The target is an elongation factor EFG domain-containing protein from Steroidobacteraceae.

Target sequence: MHPELPIECRCWHRHERFQLAFARQAMEVLPRREDTAFAAGARGLTLLAETEMALERPLRVLREVYGNALGIDPPAIRYRHGAEIEEPHMGLRVLCAPQYFDAVRRDLYLRTASIMDAEVNRSFGIVRATGPQVALFGFPDRLIQLTQGQGKLVMWLSHYAPVQEPPPGGSAA

Starting nanobody, numbered sequentially along the chain: QLQLVESGGGLVQAGGSMRLSCAASRNIGDLYAGWHRQAPGKQRELVAKIVGDLTSYADSVKGRFTISRDNTKNTVYLQMNSLKVEDTAVYYCAARDPVGGAYYWGQGTQVTVSS

Predicted structure:
């Protein structure tokens, strides 16, 4: 079975009346990869991706082809509706030089992600974490900033779980 | 921090209708928003939630209540129809802040259903 693709990103053409025609043309120039899929529709082109990072290549190609005519919506989560509404949870691993380890660990801690394992020695730092995709948007770019472009990130879809409910708000009194 | 302000509560006769509003201080997009309620002496309970385009309801309100949102106004709504005395409670809005991913609660609005 191909992995579930939990992230979507809508693209559209600023000057085209018929977005379906744009979307079909755009699909012809996009690279085919296992971590992405594409759908043409009346609202334009929908990119589907396993991770936020997997959107980078198809978006780069589209920007090269369409330039300023390309509209890109912010990435969104594809929720799943079974017995309950479910959201994607991602696993991730960061490898970085030891001097960046504390900053990376602190950033992930400040998100609602859970640090599963963290290890640092003289040669490297490793942080393994899991969390809902909603908490992880922007982390790849943040990691570049934290590590001065020297960190390595692997991310994958781990599982779906029921949408996290807010902590009990009225239980104190 | 995300701020949420509920409005629209008050007194209504059984069988009547009422719409609650939850105004957010910033756009929360497709993230979790939900209505909860707390009757006197009871624990706060989920009434309805909306995440993306998907909605979910407590069994006690299915078919009578509808959650919706208008992201152009940063507002989440709860349309309550066929109200019962048992619906009397303080209604709270909760939503997930896109900045930082934490949840926040509003201060609540009273709904009182009279027979």
């Amino acid at each position: 079975m191909h992995p579930e693709l939990p992230i979507e990103c809508r693209c559209w053409h600023r000057h085209e009346r018929f977005q379906l025609a744009f979307a079909r043309q755009a699909m012809e120039v996009l690279p085919r990869r296992e971590d992405t899929a594409f759908a043409a529709g009346a609202r334009g082109l929908t990119l589907l991706a396993e991770t936020e990072m997997a959107l980078e290549r198809p978006l780069r190609v589209l920007r090269e082809v369409y330039g300023n005519a390309l509209g890109i919506d912010p990435p969104a989560i594809r929720y799943r509706h079974g017995a309950e509404i479910e959201e994607p949870h991602m696993g991730l691993r960061v490898l970085c030089a030891p001097q960046y380890f504390d900053a990376v660990r602190r950033d992930l801690y400040l998100r609602t992600a859970s640090i599963m394992d963290a290890e640092v020695n003289r040669s490297f730092g490793i942080v393994r974490a899991t969390g809902p995709q909603v908490a992880l948007f922007g982390f790849p770019d943040r990691l570049i900033q934290l590590t001065q472009g020297q960190g390595k990130l692997v991310m994958w879809l781990s599982h779906y779980a029921p949408v996290q409910e807010p902590p009990p708000g009225g239980s104190a009194a | 921090q995300l701020q949420l302000v509920e409005s629209g509560g008050g007194l209504v006769q059984a069988g009547g209708s009422m719409r609650l509003s939850c105004a957010a201080s910033r756009n929360i997009g497709d993230l979790y928003a939900g209505w909860h309620r707390q009757a006197p002496g009871k624990q706060r309970e989920l009434v309805a939630k909306i995440v993306g385009d998907l909605t979910s309801y407590a069994d006690s309100v299915k078919g009578r209540f509808t959650i919706s949102r208008d992201n152009t106004k940063n507002t989440v709504y709860l349309q309550m129809n066929s109200l019962k005395v048992e619906d009397t409670a303080v209604y709270y809005c909760a939503a997930r802040d896109p900045v930082g991913g934490a949840y926040y609660w509003g201060q609540g609005t009273q709904v009182t259903v009279s027979s």

None of these binders was made or assayed, so all structures and binding effects are predictions.

## Mutant 1: Y32F/L54G/Y103T

Binder Y32 hydrogen-bonded to target E165, L54 lay against target Y79, H81 and I85, and Y103 ran along target Q164 to P167. With these changes introduced, binding was predicted to weaken greatly. No reliable pose emerged to explain why, although phenylalanine lacks tyrosine's hydrogen-bonding hydroxyl.

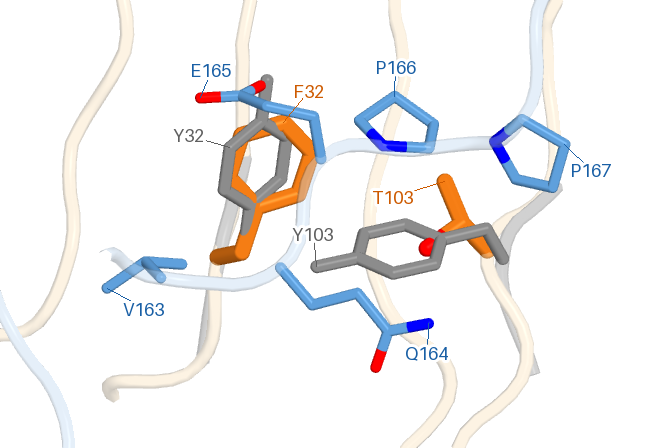
Y103T and Y32F on the parent's pose beside target V163 to P167, with old side chains gray, new ones orange and target residues blue. Throughout, dashed lines are the polar contacts of just the one model drawn; only those that persist from model to model count as bonds in the text.

## Mutant 2: S56Y

S56, in the binder's CDR2, touched target I85. The variant showed sharply reduced predicted binding. Tyrosine still reached I85, but contacts elsewhere with target V163, P166 and G169 were lost, suggesting that the ring was too bulky to fit without disturbing them.

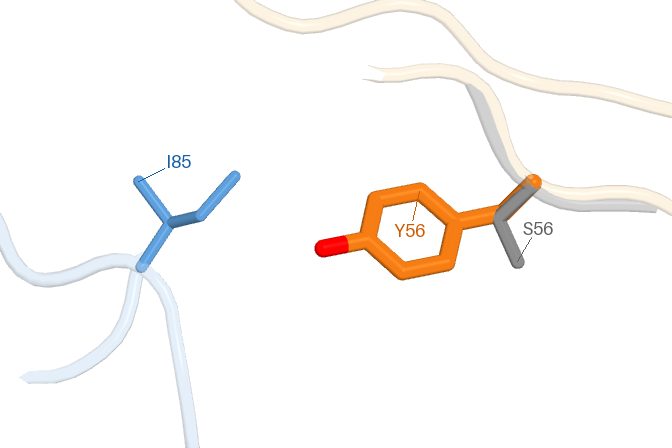
S56Y beside target I85, with the parent laid onto the new pose.

## Mutant 3: Y32F/V51A/A94K

Binder Y32 bonded to target E165, V51 rested on target Y79, I85 and V163, and A94 met target P166. The combination was judged likely to be highly detrimental to binding. It could not be placed with confidence, leaving the cause unresolved.

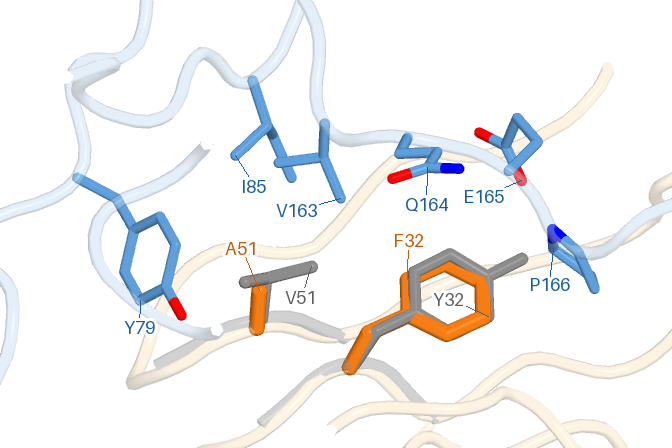
Y32F and V51A on the parent's pose, near target Y79, I85 and V163 to P166.

## Mutant 4: V51D/S56R

Both original CDR2 residues touched target I85, and V51 also met target Y79 and V163. With these changes, the nanobody was expected to bind far worse. The pose was uncertain, but two charges would plausibly sit badly on this nonpolar patch.

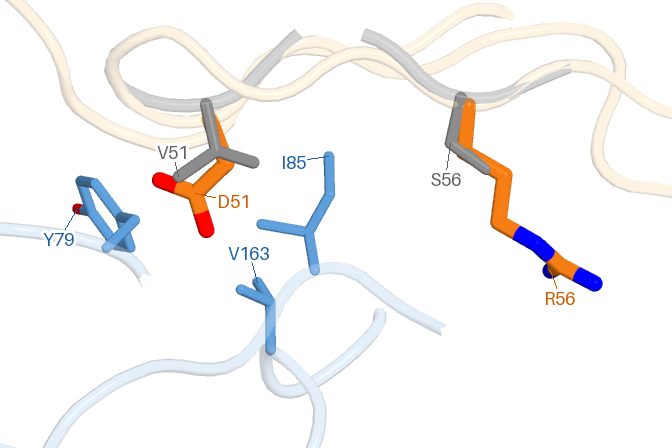
V51D/S56R on the parent's pose, with target Y79, I85 and V163.

## Mutant 5: D30N

D30, in the binder's CDR1, only grazed target Y79. When asparagine was introduced, predicted binding improved. N30 hydrogen-bonded to the backbone of target I77, probably because an amide can donate a hydrogen where a carboxylate cannot. Despite some lost packing elsewhere, this became the parent.

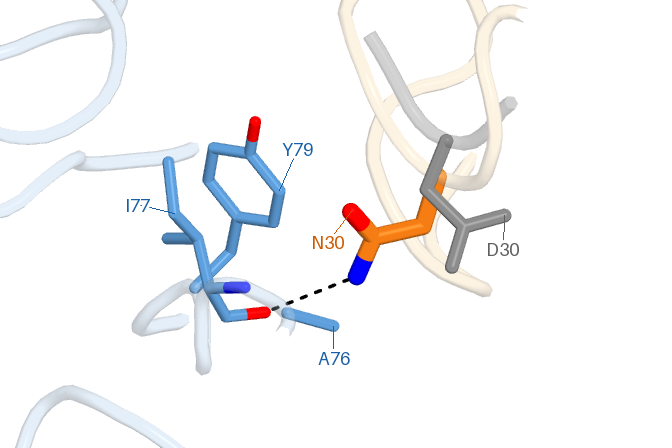
D30N beside target A76, I77 and Y79.

## Mutant 6: V51I/G100K

Binder V51 sat on target Y79, I85 and V163, while G100 in CDR3 skimmed target R111 and A135. The variant showed essentially unchanged computed binding and was not kept. Isoleucine preserved valine's contacts, and lysine formed a salt bridge with target D107. Binder H36 lost target P166, perhaps offsetting any gain.

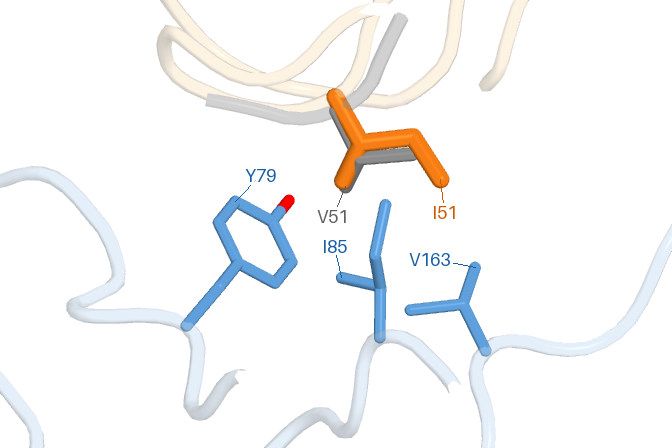
V51I against target Y79, I85 and V163.

## Mutant 7: Y32I/L54V

Binder Y32 bonded to target E165 and leaned on P166, while binder L54 touched target H81 and I85. Relative to the parent, the pair was predicted to be very damaging to binding. Isoleucine reached only target V163, and valine only I85. Both replacements seemed too short, and isoleucine could not supply the hydrogen bond.

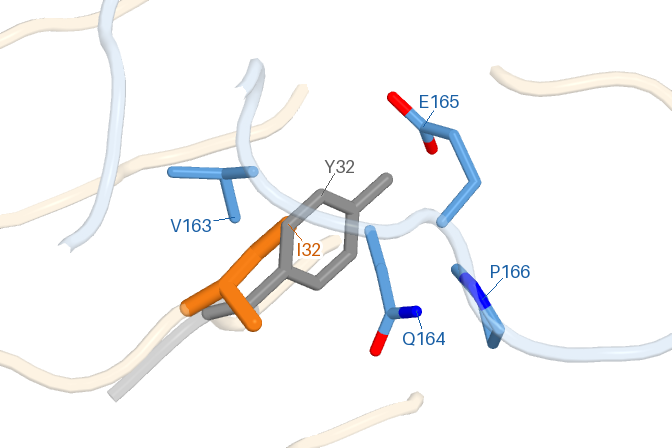
Y32I beside target V163 to P166.

## Mutant 8: A94P/R96L

In CDR3, A94 touched target P166, and R96 made a salt bridge to target E87, a hydrogen bond to Q164 and a contact with V134. Once changed, the nanobody was expected to bind worse. The nonpolar contacts survived, but arginine's polar ones vanished, as did binder W105's bond to the target P167 backbone. Those losses probably explained the decline.

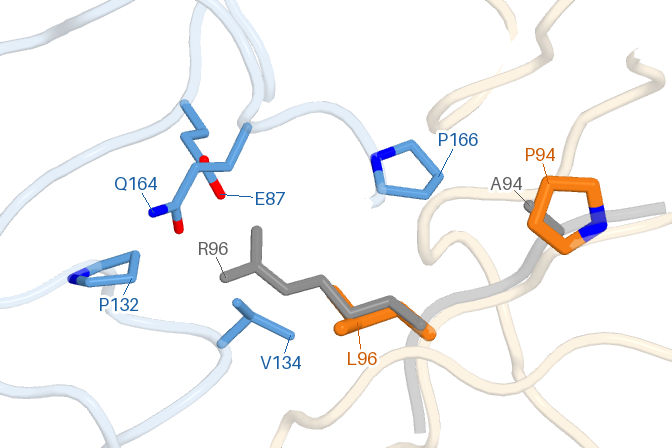
R96L and A94P among target E87, V134, Q164 and P166.

## Mutant 9: N30Y/V51A/Y103H

Binder N30 and Y103 bonded to the target backbone at I77 and Q164, respectively, and binder V51 covered target Y79, I85 and V163. Introducing all three changes weakened modelled binding. Histidine kept the Q164 bond but lost target P167, tyrosine gave up the I77 bond, and alanine retained only Y79. New CDR2 packing apparently did not compensate.

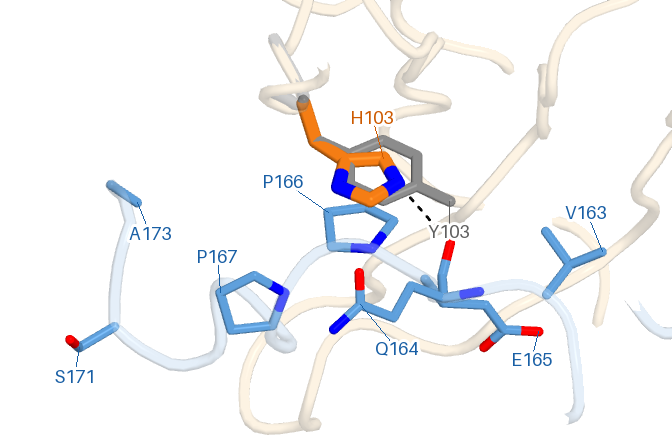
Y103H alongside target V163 to P167.

## Mutant 10: N30I/P98Y/G101M

Binder N30 held the target I77 backbone, while P98 and G101 in CDR3 brushed target V134. This variant showed much poorer predicted binding. Its pose was unreliable; isoleucine cannot make asparagine's side-chain bond, but the added CDR3 bulk may also have mattered.

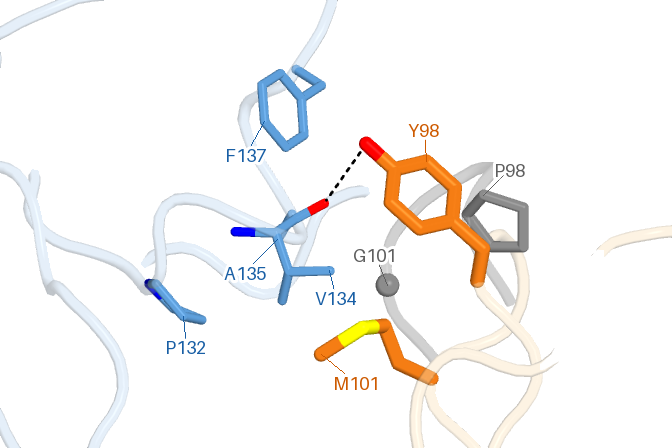
G101M and P98Y near target P132, V134, A135 and F137.

## Mutant 11: L54F/G100T

Binder L54 contacted target H81 and I85, and G100 hardly reached target R111 and A135. The pair was predicted to benefit binding and was carried forward. Phenylalanine spanned target Y79, R80, H81 and I85, although binder R96 lost its salt bridge. Threonine found no lasting partner, so broader aromatic packing was a plausible reason, but neither change was tried alone.

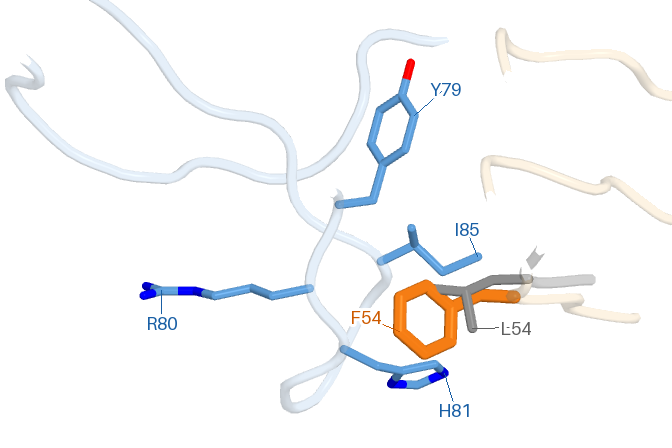
L54F against target Y79, R80, H81 and I85.

## Mutant 12: F54S/R96Y

Binder F54 covered target Y79 to H81 and I85, while R96 rested on target V134. With both replaced, the nanobody was expected to bind much worse. Serine kept only I85, and tyrosine met target Q164 and P166. The pose shifted and the bonds from binder N30 to target I77 and binder Y32 to target E165 broke, suggesting that the old side chains had helped position the whole interface.

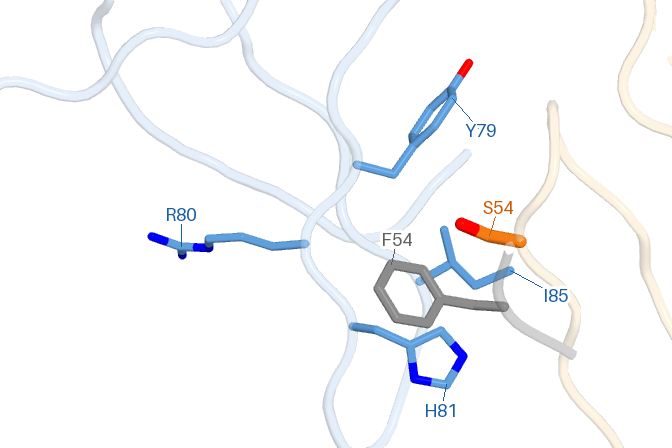
F54S beside target Y79, R80, H81 and I85.

## Mutant 13: N30L

Binder N30 hydrogen-bonded to the target I77 backbone. With leucine introduced, binding was predicted to weaken severely. There was no dependable pose, but leucine is close to asparagine in size, which pointed to the missing amide.

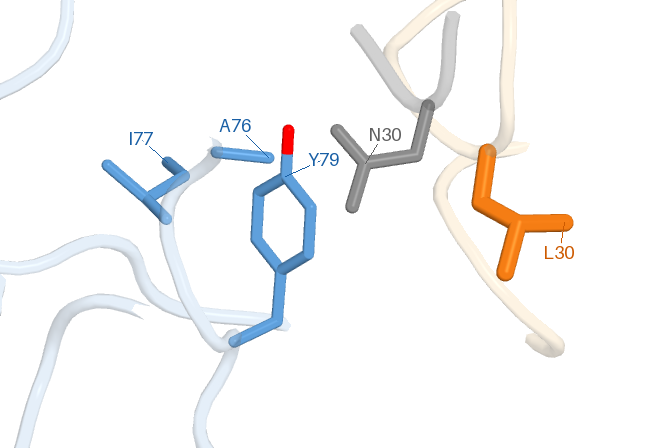
N30L near target A76, I77 and Y79.

## Mutant 14: V51Y/F54E/R96K

Binder V51 and F54 shared target Y79 and I85, and R96 touched target V134. The variant showed greatly reduced computed binding. No convincing complex emerged, so crowding at position 51 and an ill-suited charge at 54 remained guesses.

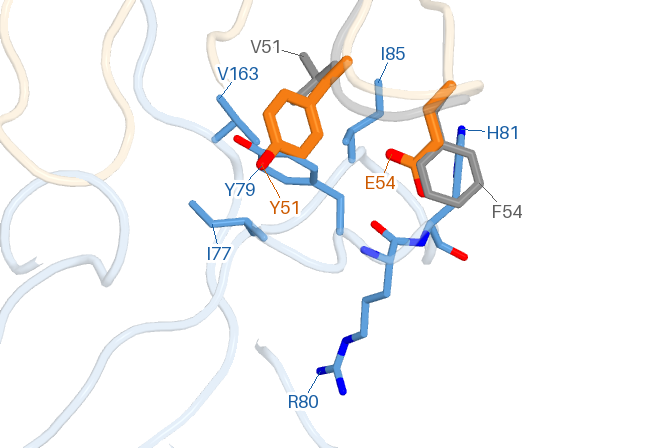
F54E and V51Y on the parent's pose, near target Y79 to H81, I85 and V163.

## Mutant 15: Y104F

Y104 in CDR3 made only glancing contact with target S171 and A172. The change appeared likely to be neutral for binding, and the parent stayed. Phenylalanine still brushed S171, suggesting that the hydroxyl contributed little at this edge.

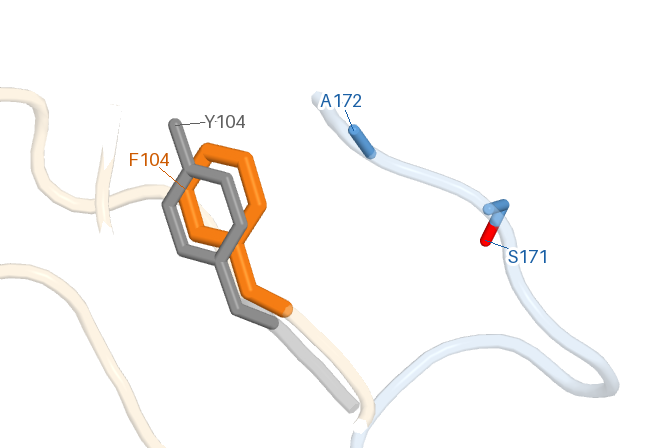
Y104F beside target S171 and A172.

## Mutant 16: V51L/F54R/Y104A

Binder V51 and F54 occupied the patch around target Y79 and I85, while Y104 grazed target S171 and A172. With these changes made, the nanobody was predicted to bind worse. Leucine added target V163, arginine lost target Y79 and R80, and alanine had no stable contact. The shifted pose gained polar bonds elsewhere, apparently too little to offset this and the loosened framework contacts with target P166 and P167.

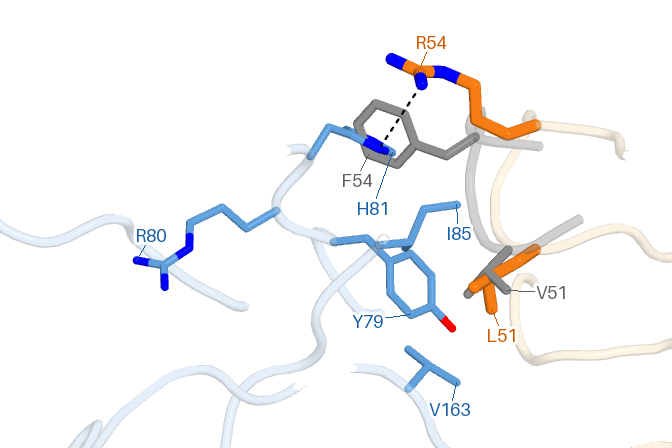
F54R and V51L near target Y79 to H81, I85 and V163.

## Mutant 17: N30E

In the parent, N30 bonded to the target I77 backbone. When glutamate was introduced, modelled binding fell steeply. Like the original aspartate, it merely grazed target Y79, consistent with this spot favoring a compact hydrogen-bond donor.

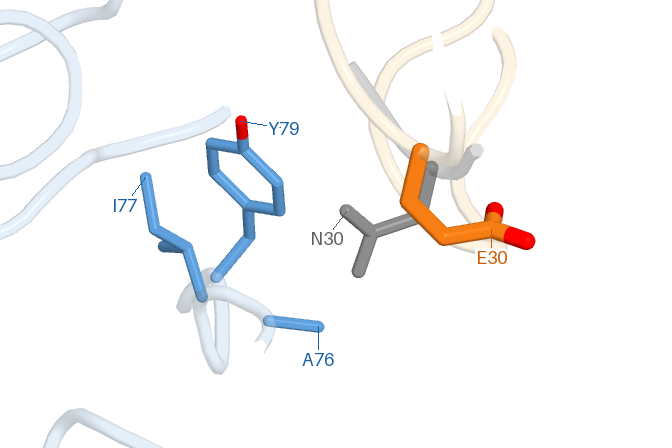
N30E beside target A76, I77 and Y79.

## Mutant 18: L31A/V99G/A102K

L31 in CDR1 leaned on target V134, while V99 and A102 in CDR3 had no consistent partners. The variant showed improved predicted binding and was kept. Alanine largely withdrew from V134, but the backbone of binder G99 hydrogen-bonded to target R111 and the V134 backbone, and binder K102 bonded to the target L110 backbone. Binder T100 also engaged target T112, and R96 regained its salt bridge to target E87. Glycine's flexibility and the room left by leucine may have let CDR3 settle closer, though the contributions could not be separated.

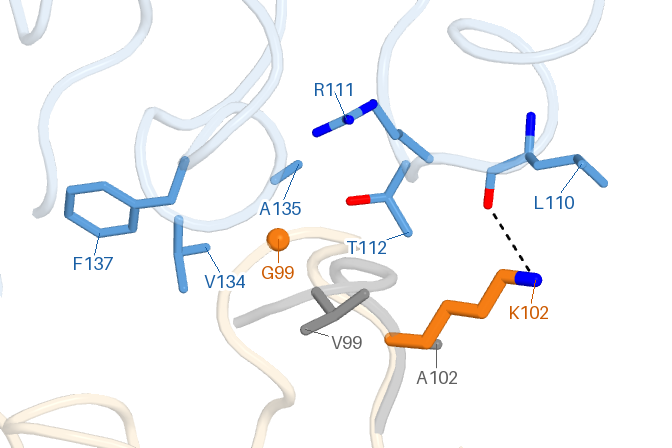
V99G and A102K near target L110 to T112 and V134, with the parent laid onto the new pose.

## What the predictions favored

The best design carried D30N/L31A/L54F/V99G/G100T/A102K and was predicted to bind far better than the starting nanobody.

Final sequence: QLQLVESGGGLVQAGGSMRLSCAASRNIGNAYAGWHRQAPGKQRELVAKIVGDFTSYADSVKGRFTISRDNTKNTVYLQMNSLKVEDTAVYYCAARDPGTGKYYWGQGTQVTVSS

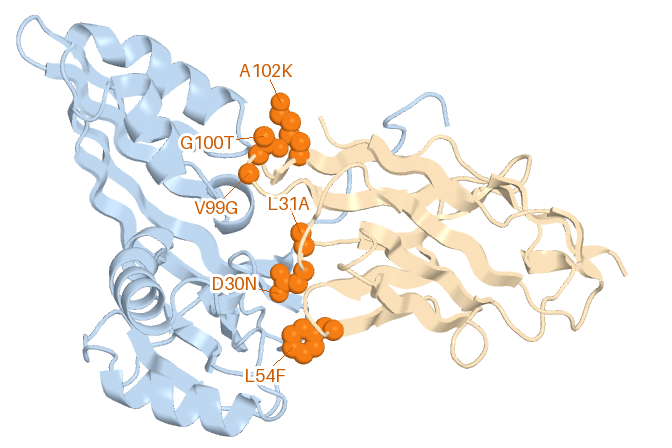
The whole final complex, with the target pale blue, the binder pale orange and side chains that differ from the start as orange spheres.

The clearest preference, supported by single changes, was for asparagine at binder position 30, bonding to the target I77 backbone. In CDR2, the predictions favored a modest aliphatic residue at 51 and phenylalanine at 54, covering the target's Y79 and I85 patch, although that evidence came from combined changes.

The target's Q164 to P167 stretch was held by binder Y32, Y103 and W105, aromatics that can both pack against proline and form hydrogen bonds. Binder H36 and A94 added packing, and K49 paired with target E165; H36, K49 and W105 were never varied. Toward target E87, L110 to T112 and V134, the favored binder combination was a small residue at 31, arginine at 96, glycine at 99, threonine at 100 and lysine at 102, with much of the bonding involving backbone.

The predictions argued against acidic or hydrophobic residues at binder position 30 and a bulky ring at 56. Less directly, they disfavored small or charged residues at 51 and 54, and replacing binder Y32, R96 or Y103.